The target is a bacterial phage-related protein, or possibly one domain of it. Its binding site is mostly helical and rich in acidic side chains, with exposed leucines among them and a strand along one edge.

Target sequence: MTWNIEFYNDSVEEAILEMPPKIQARMLRLLELIEEHGANLGPPHTESMGDGLFEIRAKAKEGIGRSLYCYMKGRHIIVLLAFVKKSSKTPRSELELARKRKSEVENEHSKPKK

Starting antibody Fv: VH: QVQLQESGPGLVKPSETLSLTCTVSGFIVSEHIWHWVRQAPGKGLEWLGVIYPSGKTAYNTPFTSRLTISVDTSKNQFSLKLSSVTAADTAVYYCARSNSLSFAHWGQGTLVTVSS VL: EIVLTQSPDFQSVTPKEKVTITCRASQSDSGLMHWYQQKPDQSPKLLIKHTSNLESGIPSRFSGSGSGTDFTLTINSLEAEDAATYYCQQHYGVLFTFGQGTKLEIK

Computed backbone of the complex, before any changes:
């Protein structure tokens, strides 16, 4: 069963593409696993952040890459935010931005498109 | 409806600068990830470089000293300049947009010949 | 940095046969693989993104698989219109890289 990964916007994709190489490779591998298995792979790969928000943790020598994502109907997964942090916790500002973007995407997804 | 269209001179003299423009419709040029890719006659695809929404660029290693990619938001265009060209730079040049790490949108390509 | 090596360079094939094209990445922890079809005098056309996800509008006879360094594109029951050159592509570090191409001809 395959899920379709989308990015909130191209700036989110830019953040992944500019990650240090080992973090980037791990992030892309984890995204592939999520495409195959769905949003909740579980620790250490993903963590539920509540209210349908999930986090990918791509750990490598260079630090920890993080991507926040959500599910949409029709087997879509939307990557809402991506960044590299050395801390073990996702800062509140990133979580708040991701939740705002999740709401925007959910409103847009509920509208007819074509 | 997304369309990308390359334009520029089809003939460039050796040692001069190859300059191409990609006109974009259906997307706002400053909000997306844009690439130049080329293909020498009878050869494979060669990625040249990218410009991101932030304005940051990355260029393929052989081109880092010769290649400039830029955006003109007022014309909704992005451009390529490749300096000090030789016959080895003769190719079809494509502009493209990437999304989800792959290229779903391509221009139709324009042949640039480097000849004296 | 990353070199993508396709095999074979060229293959002459019979309609209805199963065709497999391989792409080997020079780095074992490289990311997702993407596949393109290019017909003469045309722009490349995205077939498969993210290793195995078929692009909208692409026939189901095309499939992709692989991980690590070894990736494959499979055409399961070749059609005459599938005669083309096929490229793999990957992003690693700051680079986007294409394989050298595999040309398929119909016998």

All structures and outcomes here were computed, so the verdicts reflect predicted interfaces and not measured affinities. Binder residues are marked HC (heavy chain) or LC (light chain), and unmarked residues belong to the target. Numbering runs sequentially along each chain.

In the starting model, the HC loops engaged Asp10, Glu13, Glu14 and Glu18, while HC Leu101 rested against Leu17 and Leu28. The LC loops mainly covered the stretch from Pro21 to Glu35.

## HC P53N/LC N53F

In simulations of the complex, the HC P53N/LC N53F mutant was predicted to bind less favorably than the starting design, which remained the working design. In CDR-H2, HC Asn53 kept the proline's contact with Asp10 and added a hydrogen bond to Ser11. In CDR-L2, LC Phe53 lay across Thr2, Trp3, Asn4 and Glu35, but lacked the asparagine's hydrogen bond to Glu35. Covering polar groups with a nonpolar ring may have been costly, as may losing the proline's rigidity.

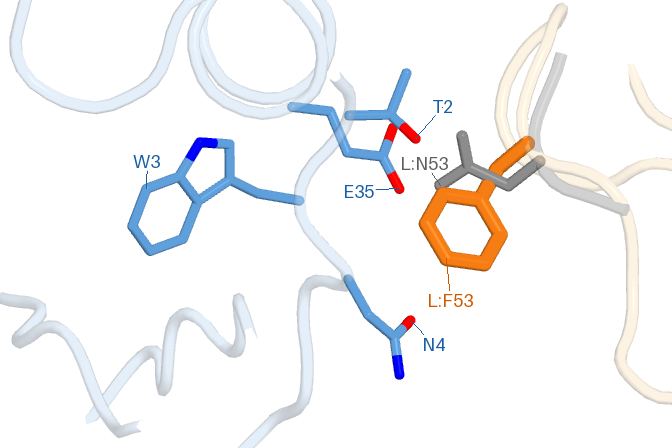
LC N53F beside target Thr2, Trp3, Asn4 and Glu35, with the old side chain in gray, the new one in orange and target residues in blue. Only one of the repeated predictions is pictured each time, with dashes for its possible hydrogen bonds; some don't hold up in repeat predictions, and the text doesn't count them.

## LC V94K

With LC V94K in place, the binder was predicted to outperform the working design. The CDR-L3 valine had made no steady target contact, whereas the lysine formed a salt bridge with Glu18. This new charge pair probably explained the gain, which came even though LC Asn53 lost its hydrogen bond to Glu35. The substitution was carried forward.

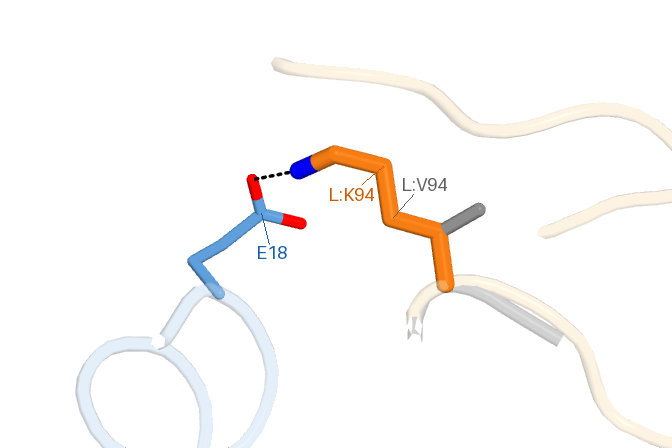
LC V94K shown with target Glu18.

## HC P53R/LC D29G

For predicted binding, HC P53R/LC D29G was strongly detrimental. HC Pro53 had sat against Asp10 and Glu14, while the arginine hydrogen-bonded to Asn9 and leaned on Ser11. Glycine in CDR-L1 removed the salt bridge from LC Asp29 to Lys22, and HC Asn99 lost its bond to Asp10. Either substitution could have driven the decline, and neither was kept.

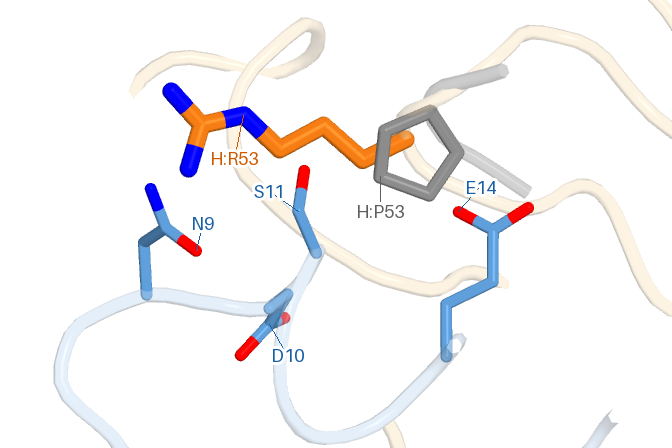
HC P53R shown with target Asn9, Asp10, Ser11 and Glu14.

## HC N99H/LC H91L

With HC N99H/LC H91L, the binder was expected to bind about as before, and the working design stayed unchanged. Histidine in CDR-H3 preserved the asparagine's hydrogen bond to Asp10. In CDR-L3, leucine still met Leu17 and replaced a hydrogen bond to Gln24 with simple packing. Each new side chain apparently did enough of its predecessor's job.

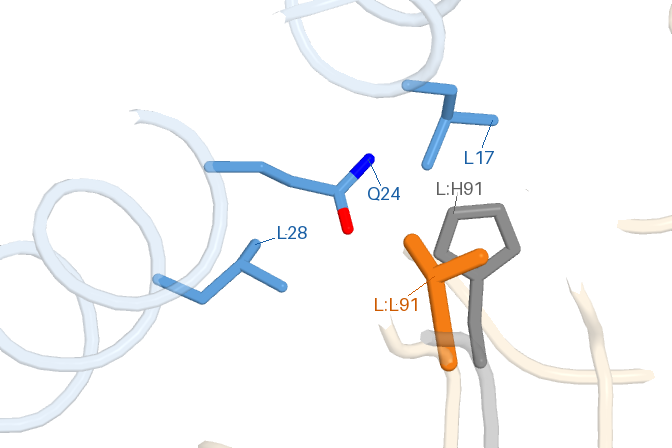
LC H91L near target Leu17, Gln24 and Leu28.

## HC S54R/LC F96M

In the modelled complex, the HC S54R/LC F96M mutant was predicted to bind far less favorably than the working design. HC Ser54 had hydrogen-bonded to Glu14 through both backbone and side chain, an arrangement that arginine replaced with a salt bridge. Methionine lost the faint contact of LC Phe96 with Leu17, and hydrogen bonds to Asp10 and Gln24 disappeared elsewhere. The serine's close fit may have mattered more than a complementary charge, although its effect was not isolated.

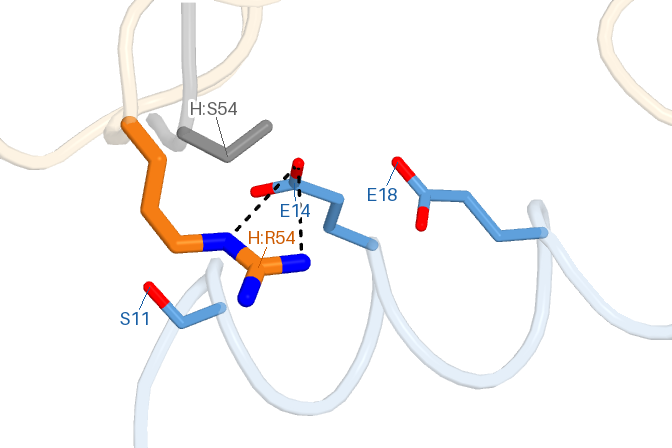
HC S54R near target Ser11, Glu14 and Glu18.

## HC P53S/L101D

Carrying HC P53S/L101D, the binder fell far short of the working design in the predictions. It could not be placed reliably on the target, so its new contacts were unknown. Aspartate in CDR-H3 would have brought a negative charge to Leu17 and Leu28, close to acidic Glu13. That was a plausible cause, though the loss of HC Pro53 may have contributed.

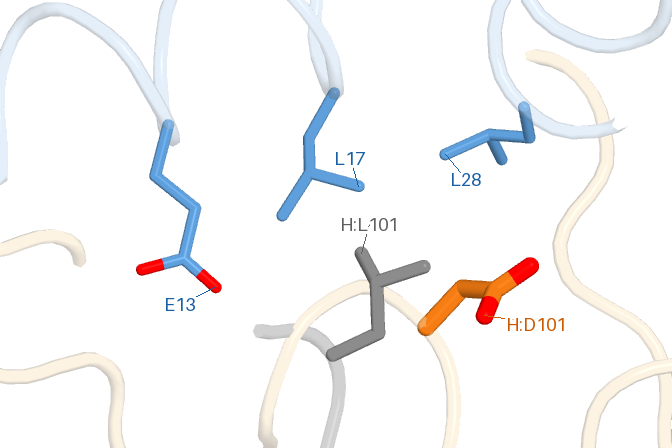
HC L101D shown with target Glu13, Leu17 and Leu28.

## HC S100K/LC H50N

HC S100K/LC H50N was computed to be detrimental to binding. HC Lys100 retained the serine's backbone hydrogen bond to Glu13 and reached the strand, bonding to Asn4 and the Ile5 backbone and lying against Phe7. LC His50 had both pressed against Glu35 and hydrogen-bonded to it, but the shorter asparagine only grazed it. That loss may have outweighed the added strand contacts.

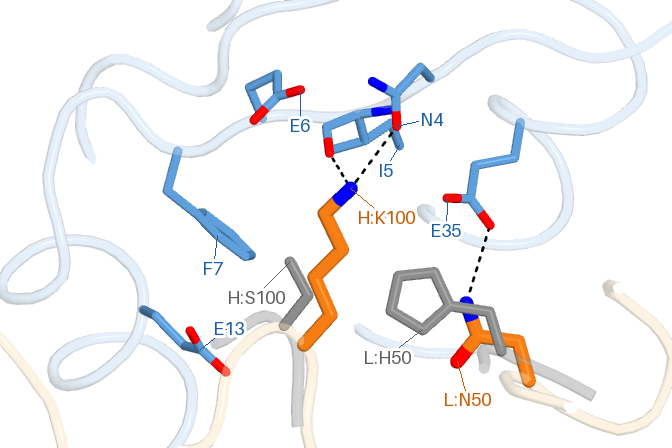
HC S100K/LC H50N shown with target Asn4, Ile5, Phe7, Glu13 and Glu35.

## HC S54N/LC N53H

With HC S54N/LC N53H, the binder was expected to bind far less avidly. The model settled on no trustworthy arrangement, leaving no contacts to explain the result. Since LC Asn53 had only brushed Thr2 and Glu35, disruption of the bonds between HC Ser54 and Glu14 seemed the likelier cause.

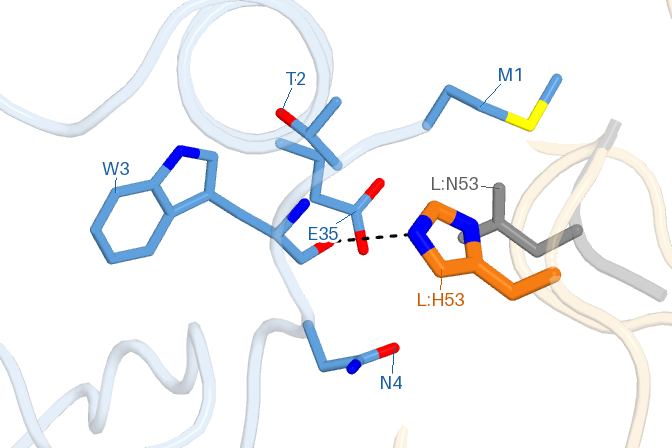
LC N53H shown with target Thr2, Trp3, Asn4 and Glu35.

## LC G93L

In simulations, the LC G93L mutant was predicted to bind much less favorably than the working design. The glycine's backbone had hydrogen-bonded to Gln24, and leucine gave that up for contact with Pro21. Glycine permits backbone shapes that other residues resist, so a bulky side chain probably distorted this part of CDR-L3.

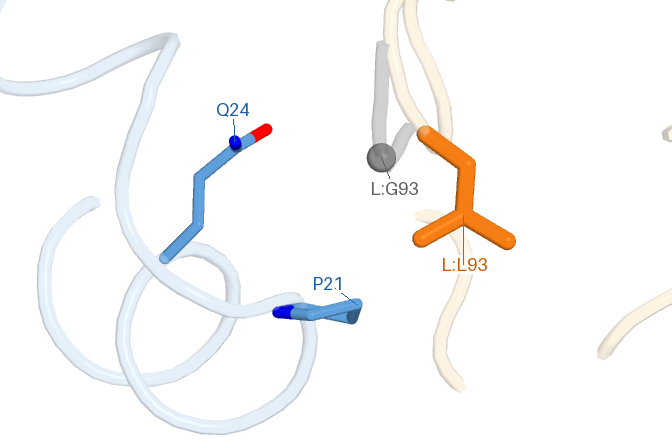
LC G93L near target Pro21 and Gln24.

## LC L32T/Y92H

With LC L32T/Y92H in place, the binder was predicted to underperform the working design by a wide margin. LC Leu32 had rested on Glu32, whereas threonine found no lasting partner. LC Tyr92 had skimmed Pro21, Lys22 and Gln24, and histidine skimmed only Gln24. The salt bridge to Lys22 and the LC His50 bond to Glu35 also vanished, suggesting that the smaller side chains loosened the wider LC interface.

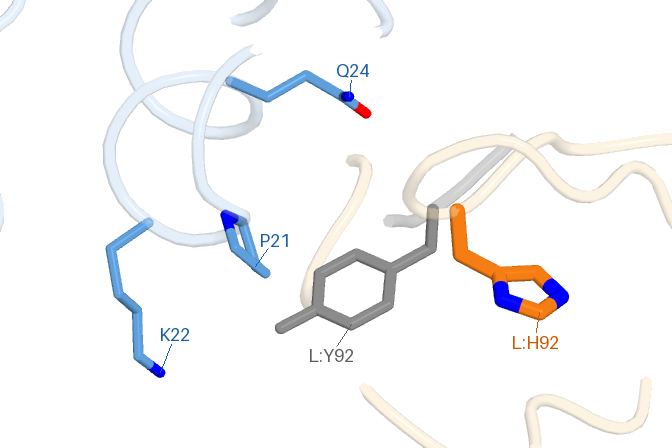
LC Y92H near target Pro21, Lys22 and Gln24.

## HC R97Y/LC F96Y

For modelled binding, HC R97Y/LC F96Y was roughly neutral, and it was not adopted. Tyrosine in CDR-H3 reduced the arginine's salt bridge with Asp10 to a glancing contact, while LC Tyr96 touched Leu17 as lightly as phenylalanine had. The salt bridge seemed dispensable, perhaps because other HC residues still held Asp10.

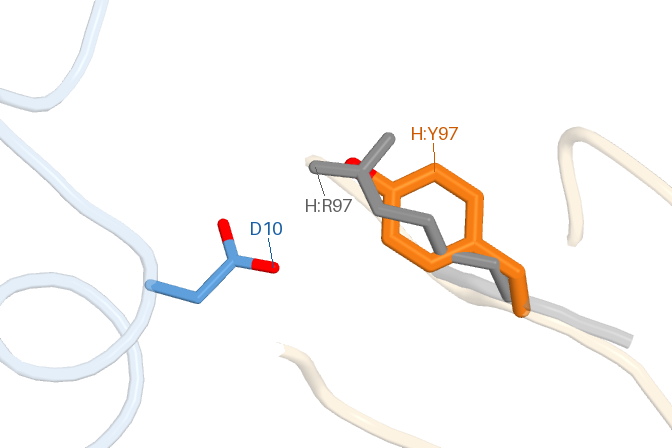
HC R97Y shown with target Asp10.

## LC H50Q

With LC H50Q, the binder was expected to bind less avidly. Glutamine reproduced neither the histidine's hydrogen bond to Glu35 nor its close packing there, and a restored bond from LC Asn53 to Glu35 did not make up the difference. Together with the earlier asparagine mutant, this suggested that the ring fitted Glu35 better than an amide did.

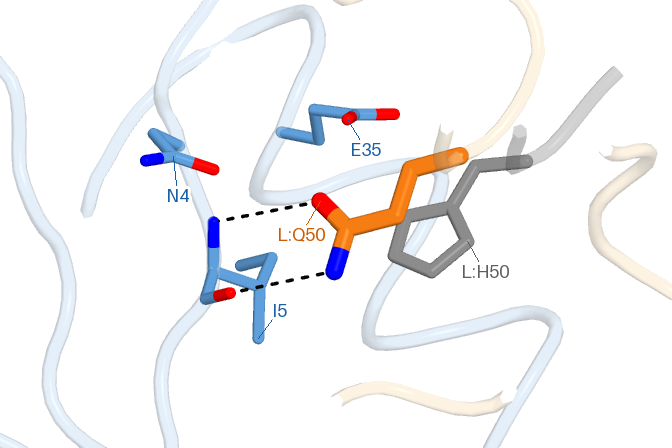
LC H50Q near target Asn4, Ile5 and Glu35.

## HC Y52I/LC D29S

In complex with the target, the HC Y52I/LC D29S mutant was computed to bind less favorably than the working design. HC Tyr52 had covered Glu14 and Leu17, while isoleucine met Glu14 and Glu18, and nearby HC Ser54 lost its side-chain bond to Glu14. Like glycine before it, serine at LC position 29 gave up the salt bridge to Lys22. Either substitution could have accounted for the result.

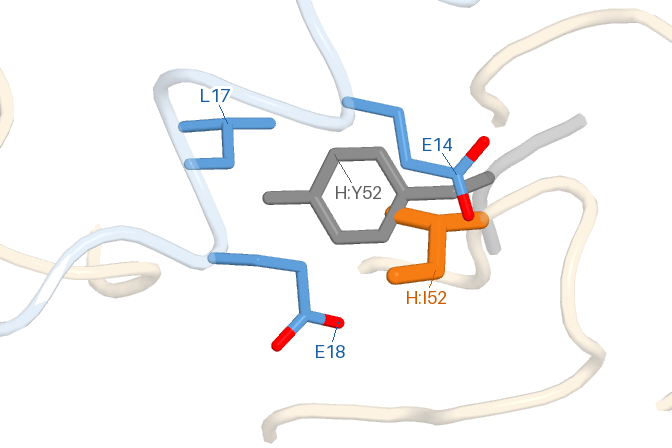
HC Y52I near target Glu14, Leu17 and Glu18.

## HC S98N/LC N53K

Bearing HC S98N/LC N53K, the binder outperformed the working design in the predictions. HC Ser98 had scarcely reached Asp10, whereas asparagine hydrogen-bonded to Glu13, although HC Asn99 lost its bond to Asp10. Replacing the loosely engaged LC Asn53, lysine lay along Glu35 and bonded to Asn4 and the Trp3 backbone. Longer polar side chains seemed to bridge gaps at both sites. Their contributions were not separated, and both were carried forward.

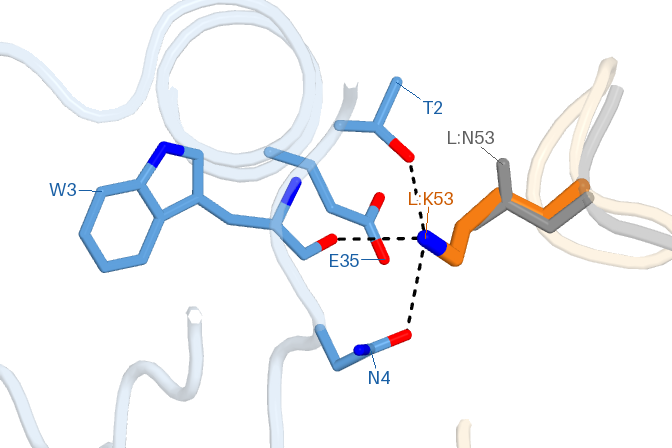
LC N53K shown with target Thr2, Trp3, Asn4 and Glu35.

## HC K56L/L101K

HC K56L/L101K was predicted to be severely detrimental to binding. No dependable model of the complex emerged. HC Lys56 had been only marginally engaged with Glu14 and Glu18, while HC Leu101 had nestled against Glu13, Leu17 and Leu28. With the aspartate mutant, this suggested that the leucine patch disfavored charge of either sign, though each mutant carried a second substitution.

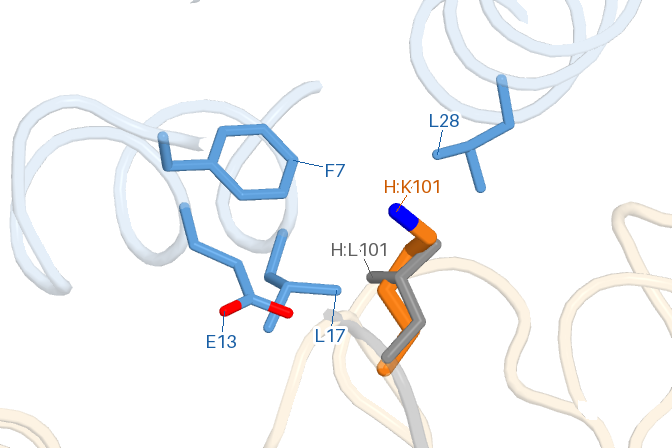
HC L101K shown with target Phe7, Glu13, Leu17 and Leu28.

## HC Y52T/L101F

With HC Y52T/L101F, the binder was expected to bind more avidly, and both substitutions were kept. HC Phe101 preserved the leucine's contacts, including the backbone bond to Glu13, and also reached Ile16. HC Thr52 gave up the tyrosine's contact with Leu17 but hydrogen-bonded to Glu14. Elsewhere, LC Thr51 bonded to Glu32, while LC His91 let go of Leu17 and Gln24. Fuller coverage of the hydrophobic patch, the added hydrogen bonds, or both may have produced the gain.

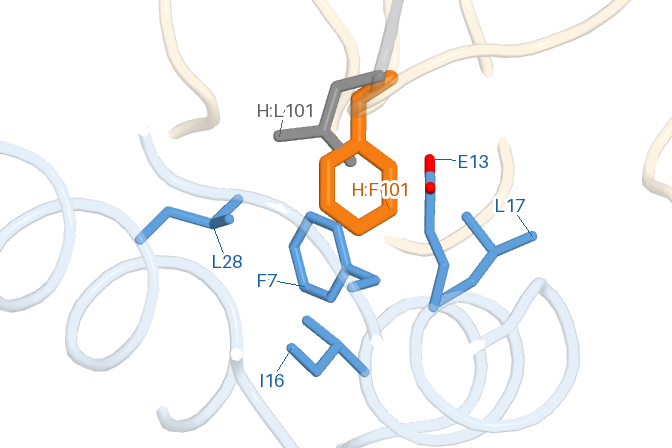
HC L101F shown with target Phe7, Glu13, Ile16, Leu17 and Leu28.

## What the predictions favored

The best design combined HC Y52T/S98N/L101F with LC N53K/V94K. It was predicted to bind far better than the starting design, and its interface was modelled with confidence.

Its sequence: VH: QVQLQESGPGLVKPSETLSLTCTVSGFIVSEHIWHWVRQAPGKGLEWLGVITPSGKTAYNTPFTSRLTISVDTSKNQFSLKLSSVTAADTAVYYCARNNSFSFAHWGQGTLVTVSS VL: EIVLTQSPDFQSVTPKEKVTITCRASQSDSGLMHWYQQKPDQSPKLLIKHTSKLESGIPSRFSGSGSGTDFTLTINSLEAEDAATYYCQQHYGKLFTFGQGTKLEIK

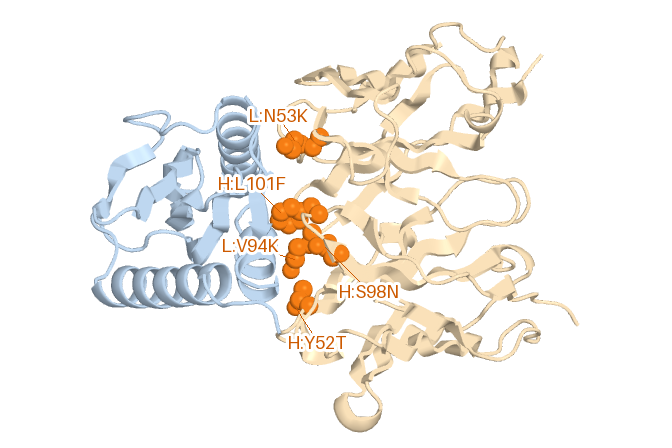
The whole final complex, with the target in pale blue, the binder in pale orange and side chains that differ from the start as orange spheres.

The predictions favored a large hydrophobic side chain at HC position 101, with phenylalanine covering Ile16, Leu17 and Leu28. Around it, the acidic helix was held by closely fitted hydrogen bonds: HC His32 and the HC Ile33 backbone to Asp10, HC Asn98 and the CDR-H3 backbone to Glu13, and the small hydroxyl residues HC Thr52 and HC Ser54 to Glu14. On the LC side, the favored pairings were LC Lys94 with Glu18, LC Asp29 with Lys22, LC His50 with Glu35, and LC Lys53 with Trp3 and Asn4.

Single substitutions gave the clearest guidance, favoring lysine at LC position 94, glycine at LC position 93 and histidine at LC position 50. Paired substitutions argued more tentatively against placing a charge at HC position 101, enlarging HC Ser54, replacing HC Pro53, removing the charge of LC Asp29, or shrinking LC Leu32 and LC Tyr92 together. Overall, the predictions favored giving loosely engaged positions a complementary partner while keeping the hydrophobic patch covered and the close fits at Glu14 and Glu35 intact.